# Refining a minibinder against a CREG-like beta-barrel protein

The target is a CREG-like beta-barrel domain-containing protein from Oceanospirillales.

Target sequence: MKKGELECEVRALLASQNLGLLSTYAPEGGDDKAAGFPFGSMVRFVIGQSEENKGMPIVMLSRIAEHSKHIALQNKVSLLVSGNVDTEKDAQQTARLTLLGEMEKLSLDTSPFQQDSEVYFQEFAETREYFQMLDFDFYRLKITKGRYIGGFARAHWLKAEQFA

Starting binder: GRKILALNIEDDNGDEYLAIQSKKTGKSLSFKYDKKTGQWVKVDDKVIQEIMADRLPDDIKILPPPNFNFDTSGLSKEDQELVKEAAAEYKN

In silico complex, binder last:
Amino acid sequence: MKKGELECEVRALLASQNLGLLSTYAPEGGDDKAAGFPFGSMVRFVIGQSEENKGMPIVMLSRIAEHSKHIALQNKVSLLVSGNVDTEKDAQQTARLTLLGEMEKLSLDTSPFQQDSEVYFQEFAETREYFQMLDFDFYRLKITKGRYIGGFARAHWLKAEQFA
Amino acid sequence: GRKILALNIEDDNGDEYLAIQSKKTGKSLSFKYDKKTGQWVKVDDKVIQEIMADRLPDDIKILPPPNFNFDTSGLSKEDQELVKEAAAEYKN
């Protein structure tokens, strides 16, 4: 696969999906019930549009959710994004991307927060009131690297700059 | 915008919850609907937060806010005033 084609496929996958499997980790020896194990949760995401966060997933997380407690202890995570599974085809034909990086909270009342939270609220309109009334925060996934497996293509590693 | 935020939700068991919050003061109240009595009963403000914490944001069933004409006589005067303000704003 040519380099430019890889980036286009990856961007298309991220632009077409809004559900991902977030993997977090609470360090061993703490009081967290999942301490010492990777913990999987499903999250909704959008792709950031601000200059600072272009190409990065943006998620809205409850402060009391397990994954948020884990992120507060150490914020290296993965986000698995899969294409639509065709149940009439071999699941190995489904494109998938694992993003590795750090979850970083968006600072309230900043331009990136205002721009990227609006992208999220436009996709998930109900969440605008949730965010105002409840203890939620927005995070970006600052991508360090990715692992892409295309439907018919060989697996590829991507560097952070290939997502921007 | 509105001066009082209101959120009415239904959980997977069919139980209804209601939260209200003043934008000016940040004061909030939460209630659970008691099907036996037909009354809204005050609950800890964290209840709705806990219901939503591990769910996808689009999986929660949101209901229209109620008309707020329920019995508030067991609430503090401050809480009763917040409910009255919500009633004025959400008359539908």

All structures and outcomes described here are computed predictions, and none has been measured.

## 1. Gln21Trp

Gln21, on the binder's second strand, rests against target Met133. With tryptophan here, the design underperforms the starting parent in silico. The indole still meets only Met133, so its bulk apparently buys no new partner.

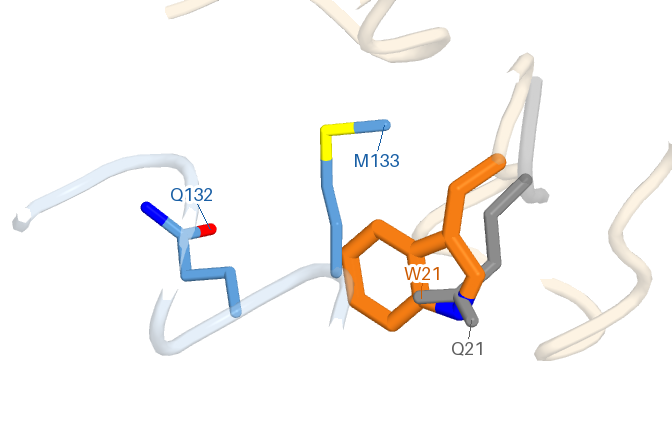
Gln21Trp beside target Gln132 and Met133, with the old side chain gray, the new one orange and target residues blue. In every panel, a dashed line is a polar contact in that particular model; the discussion ignores those that don't recur across predictions.

## 2. Gln49Tyr

Gln49, in the binder's first helix, hydrogen-bonds to target Ser62 and the Asp135 backbone while contacting Ile64, Leu134 and Asp135. The tyrosine design is predicted to bind far more weakly. No reliable bound arrangement emerges, suggesting that this enclosed, partly polar site cannot accommodate the ring.

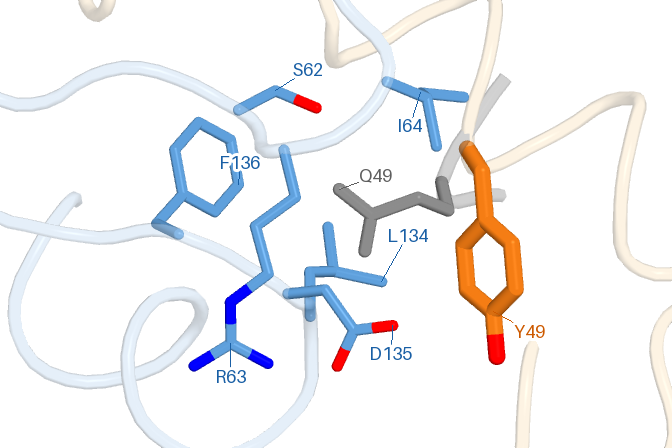
Gln49Tyr with target Ser62, Ile64, Leu134 and Asp135.

## 3. Ile48Leu/Gln49Tyr/Ile62Met

Tyr49 now accompanies replacements of binder Ile48, which contacts target Leu134, and Ile62, which lies against target Glu126 and Tyr130. The design comes out far behind in the prediction. Its placement is again uncertain. Tyr49 alone has that effect, so little can be learned about the other two.

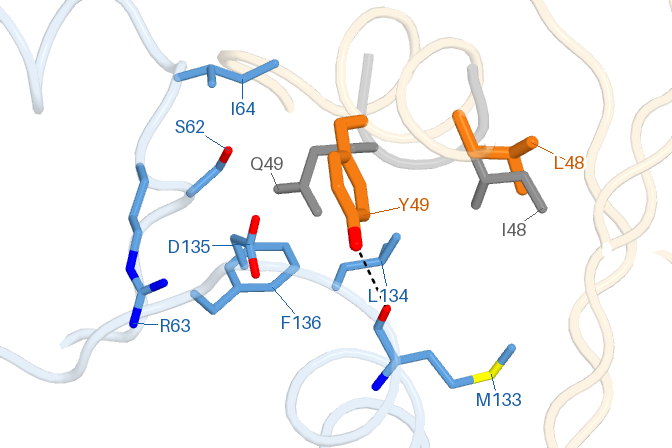
Gln49Tyr and Ile48Leu near target Ile64, Leu134 and Asp135.

## 4. Leu7Lys/Ile60Thr/Ile62Leu

Binder Leu7, on the first strand, contacts target Tyr130 and Met133. Ile62 also meets Tyr130, while loop residue Ile60 has no steady partner. This design is expected to be a weaker binder than the parent. Lys7 adds a salt bridge to target Glu129, but Leu62 loses Tyr130 and Thr60 only grazes it. Poorer nonpolar cover of that ring may outweigh the charge pair.

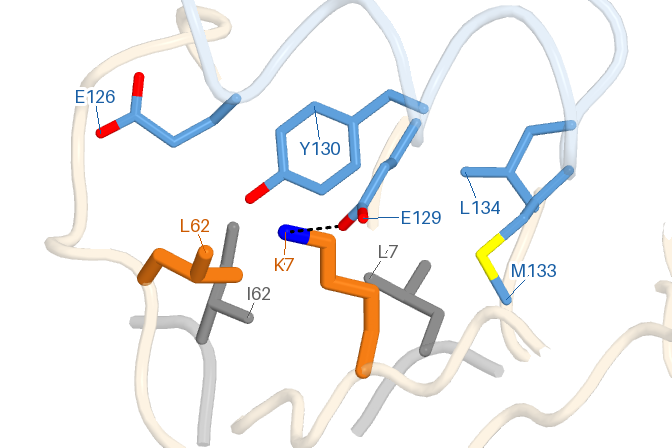
Leu7Lys and Ile62Leu with target Glu126, Glu129, Tyr130 and Met133.

## 5. Pro57Asp

Pro57, in a binder loop, sits against target Arg44 and Thr127. Aspartate leaves the design behind in the prediction. It scarcely reaches Arg44 despite the opposite charge, and binder Gln49 loses both hydrogen bonds. Proline's rigidity may help seat the loop and the preceding helix.

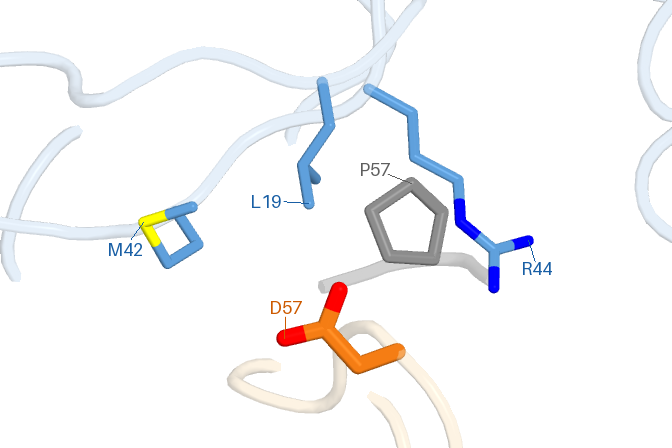
Pro57Asp near target Leu19, Met42 and Arg44, with the old binder overlaid on the new pose.

## 6. Ala53Pro

Ala53 ends the binder's first helix and touches target Ile64. With proline, predicted binding is much weaker. The model cannot place the binder with confidence, perhaps because proline, lacking a backbone amide hydrogen, distorts a helix that carries much of the interface.

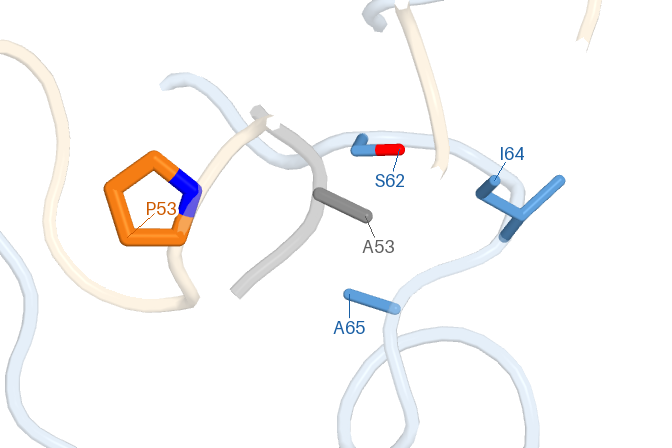
Ala53Pro, overlaid on the parent's pose, beside target Ser62, Ile64 and Ala65.

## 7. Gln49Asn

This replacement shortens the binder amide that bridges target Ser62 and Asp135 by one methylene. The design outperforms its parent in silico and succeeds it. Asn49 gives up Ser62 and Ile64, but keeps Leu134 and the Asp135 backbone bond and adds a hydrogen bond to Asp135 itself. Binder Pro57 also gains target Tyr120. The shorter amide seems better matched to Asp135.

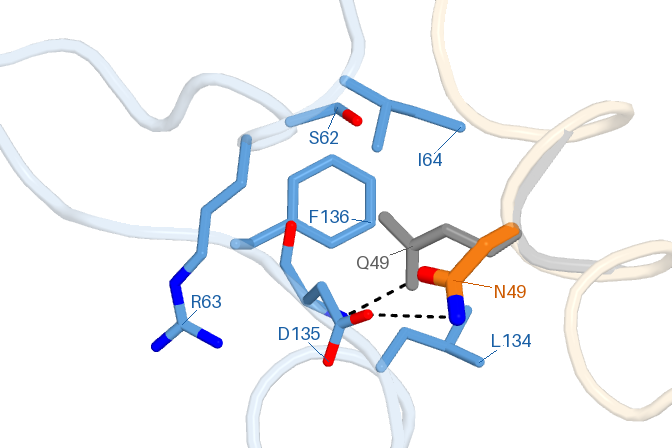
Gln49Asn with target Ser62, Ile64, Leu134 and Asp135.

## 8. Gln21Lys/Asp45Leu

In the current parent, Gln21 only brushes target Gln132 and Met133, and Asp45, in the first helix, has no stable contact. The design is predicted to bind more tightly, and both replacements are carried forward. Lys21 lies along Met133 and hydrogen-bonds to the Gln132 backbone, while Leu45 meets target Leu134. Either could explain the gain, since each supplies nonpolar contact where there was little.

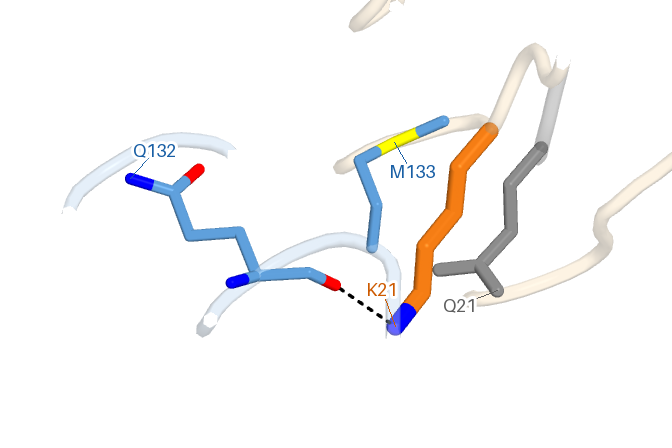
Gln21Lys beside target Gln132 and Met133.

## 9. Ile20Leu/Lys21Leu/Glu50Tyr

Binder Ile20 grazes target Met133, Lys21 bonds to the Gln132 backbone, and Glu50 contacts target Ile64. Replacing all three gives a design that underperforms badly in silico. The packing partners persist, but Leu21 cannot make the hydrogen bond. That loss may contribute, though the contacts hardly explain so large a drop.

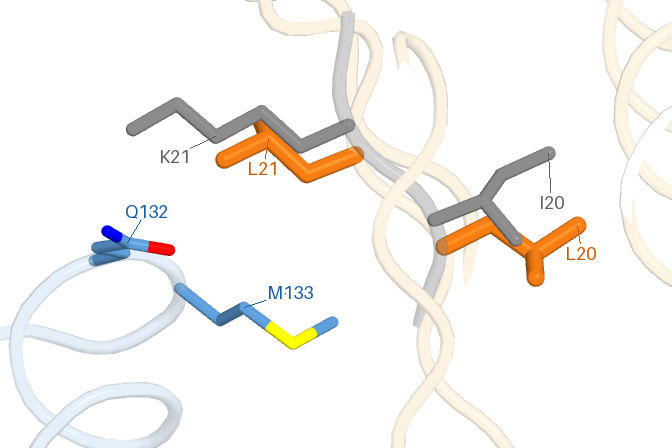
Lys21Leu and Ile20Leu beside target Gln132 and Met133.

## 10. Leu45Val/Ala53Met/Ile62Thr

Binder Leu45 contacts target Leu134, Ala53 touches Ile64, and Ile62 covers Glu126 and Tyr130. The prediction puts this design behind the parent. Met53 adds target Ala65, but Val45 and Thr62 only skim Leu134 and Tyr130, respectively, and binder Glu50 loses Ile64. Looser packing overall is a plausible cause.

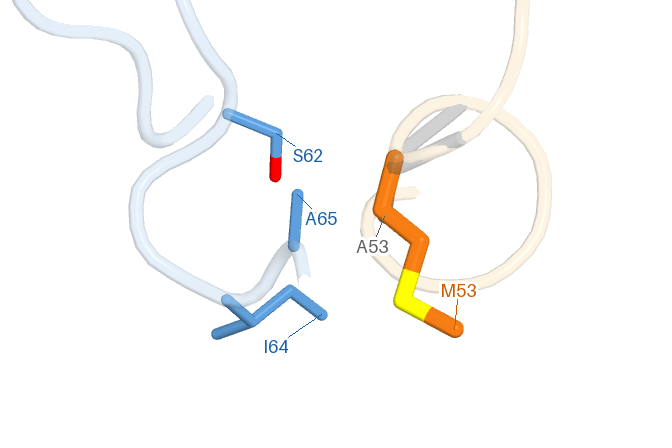
Ala53Met with target Ser62, Ile64 and Ala65.

## 11. Asn49Thr

Binder Asn49 contacts target Leu134 and hydrogen-bonds to Asp135 and its backbone. The threonine design is expected to be a much weaker binder. Thr49 touches only target Ile64, and binder Met52 loses target Phe136, although Ala53 gains Ala65. A short, branched hydroxyl side chain apparently cannot substitute for an amide here.

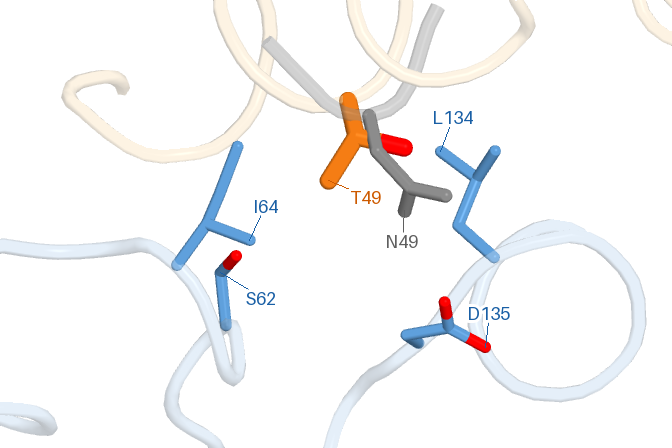
Asn49Thr with target Ser62, Ile64, Leu134 and Asp135.

## 12. Ala19Val

Ala19, on the binder's second strand, just reaches target Met133. Valine leaves predicted binding essentially unchanged, and the parent stays. Val19 does make fuller contact with Met133, but several binder residues already surround that methionine, so more cover may add little.

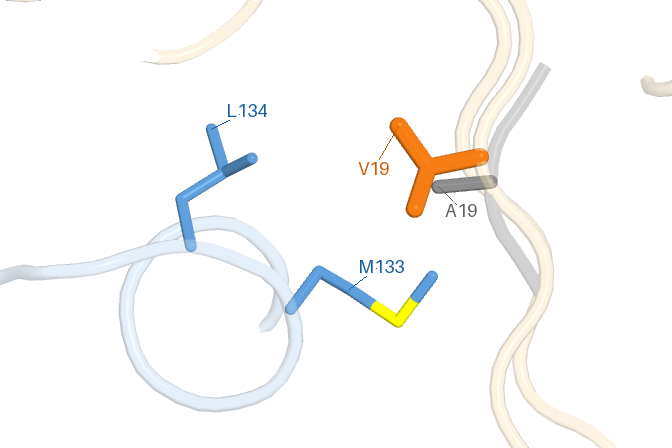
Ala19Val beside target Met133 and Leu134.

## 13. Ala19Val/Asp54Glu/Ile62Thr

Ala19Val returns with replacements of binder Asp54, a loop residue grazing target Ala65 and Glu66, and Ile62, which contacts Glu126 and Tyr130. The design comes out ahead in the prediction and becomes the parent, with all three retained.

Glu54 settles against Ala65 and Glu66 and hydrogen-bonds to the Glu66 backbone, despite bringing like charges close. Thr62 hydrogen-bonds to Tyr130, which it does not do in design 10, and binder Ala53 gains Ala65. Because Val19 alone is neutral, the new polar contacts are the likelier cause, though neither is tested separately.

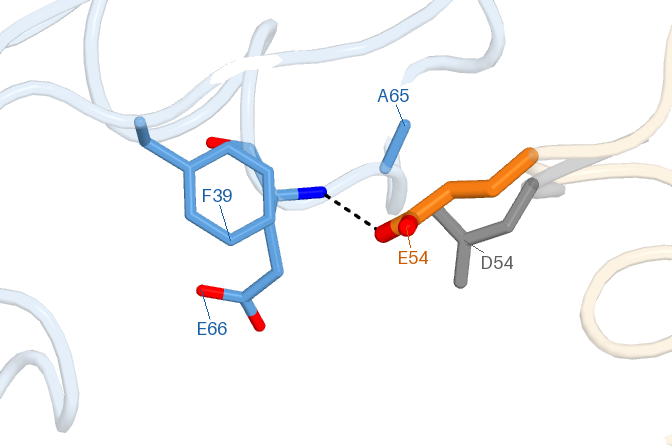
Asp54Glu with target Phe39, Ala65 and Glu66.

## 14. Leu7Ile/Ile9Thr

On the binder's first strand, Leu7 now contacts target Glu129, Tyr130 and Met133, while Ile9 brushes Tyr130. The design performs about as well as the parent in silico and is not adopted. Ile7 keeps the same partners, and Thr9 hydrogen-bonds to Tyr130. Binder Pro57 gains target Phe124 and Glu54 escapes the nearby charge, but Met52 loses target Phe136. These changes may simply cancel.

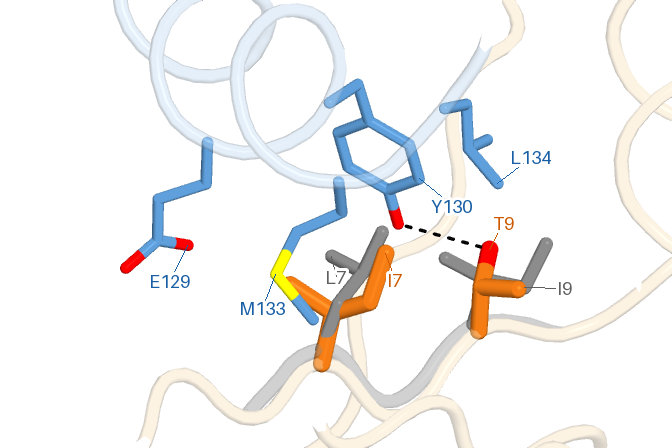
Leu7Ile and Ile9Thr with target Glu129, Tyr130 and Met133.

## 15. Leu5Tyr/Ala53Ser/Leu56Phe

Binder Leu5 contacts target Gln132 and Met133, Ala53 meets Ile64 and Ala65, and Leu56 nestles among Leu19, Met42 and Val43. This design is predicted to bind far more weakly. Tyr5 and Ser53 keep their partners, but Phe56 loses Val43, and binder Leu45 and Asn49 both leave Leu134. The larger ring at 56 may displace the helix, although its effect is not isolated.

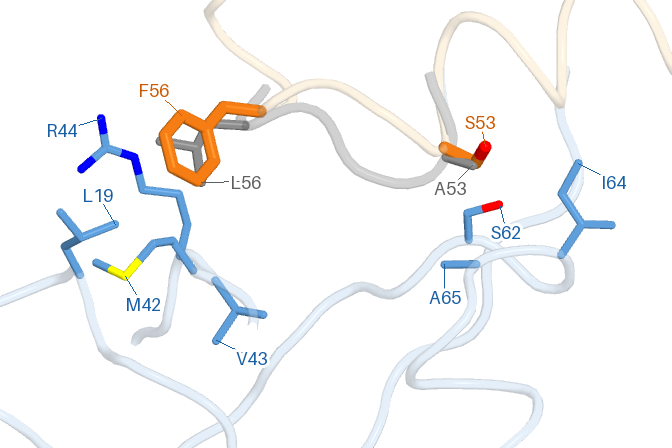
Leu56Phe and Ala53Ser with target Leu19, Met42, Val43, Ile64 and Ala65.

## 16. Val19Arg/Leu56Asn

Binder Val19 rests on target Met133, and Leu56 occupies the hydrophobic patch around target Met42. The design falls far behind in the prediction. Arg19 adds a hydrogen bond to the Met133 backbone, but Asn56 abandons the patch for target Arg44. Binder Leu45 and Asn49 again lose Leu134, and Asn49 also loses its Asp135 backbone bond. Together with design 15, this suggests that leucine's shape and hydrophobicity both matter.

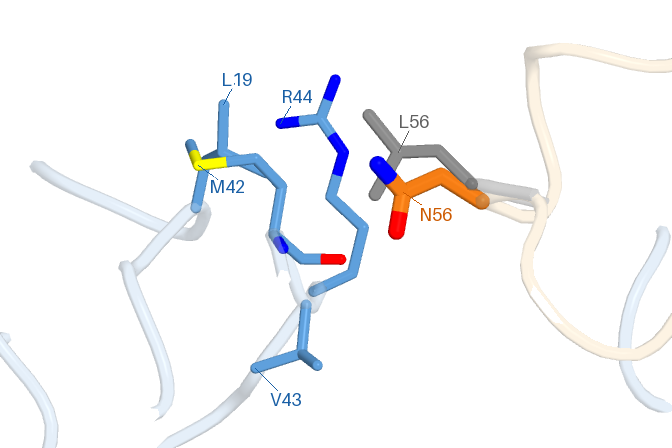
Leu56Asn with target Leu19, Met42, Val43 and Arg44.

## What the predictions favor

Design 13 is the best overall. It carries Ala19Val/Gln21Lys/Asp45Leu/Gln49Asn/Asp54Glu/Ile62Thr, has a confidently modelled interface, and far outperforms the starting binder in silico.

Final binder: GRKILALNIEDDNGDEYLVIKSKKTGKSLSFKYDKKTGQWVKVDLKVINEIMAERLPDDIKTLPPPNFNFDTSGLSKEDQELVKEAAAEYKN

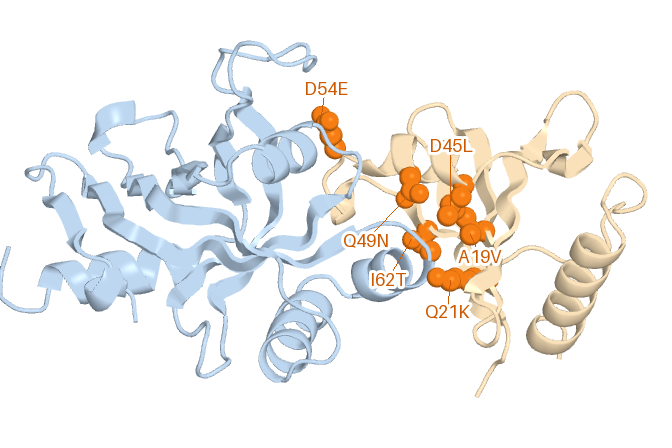
The final complex, with the target pale blue, the binder pale orange and the side chains that differ from the start as orange spheres.

The predictions favor nonpolar cover of target Tyr130, Met133 and Leu134, supplied by binder Leu5, Leu7, Val19, Leu45, Ile48, Met52 and Ile60. The clearest single preference is an amide at binder position 49 facing target Asp135, with asparagine ahead of glutamine.

In the binder's loop, they favor Pro57 against target Arg44 and Thr127 and, less directly, Leu56 on the Leu19, Met42 and Val43 patch. Binder Asp58 forms a salt bridge with Arg44 but is never varied. Hydrogen bonds from binder Lys21 and Glu54 to the target backbone, and from Thr62 to Tyr130, accompany gains, though only in combined replacements.

The binder replacements to avoid are tyrosine or threonine at 49, proline at 53, aspartate at 57, tryptophan at 21 and, probably, phenylalanine or asparagine at 56. An added salt bridge or hydrogen bond does not rescue any design here that also gives up hydrophobic packing.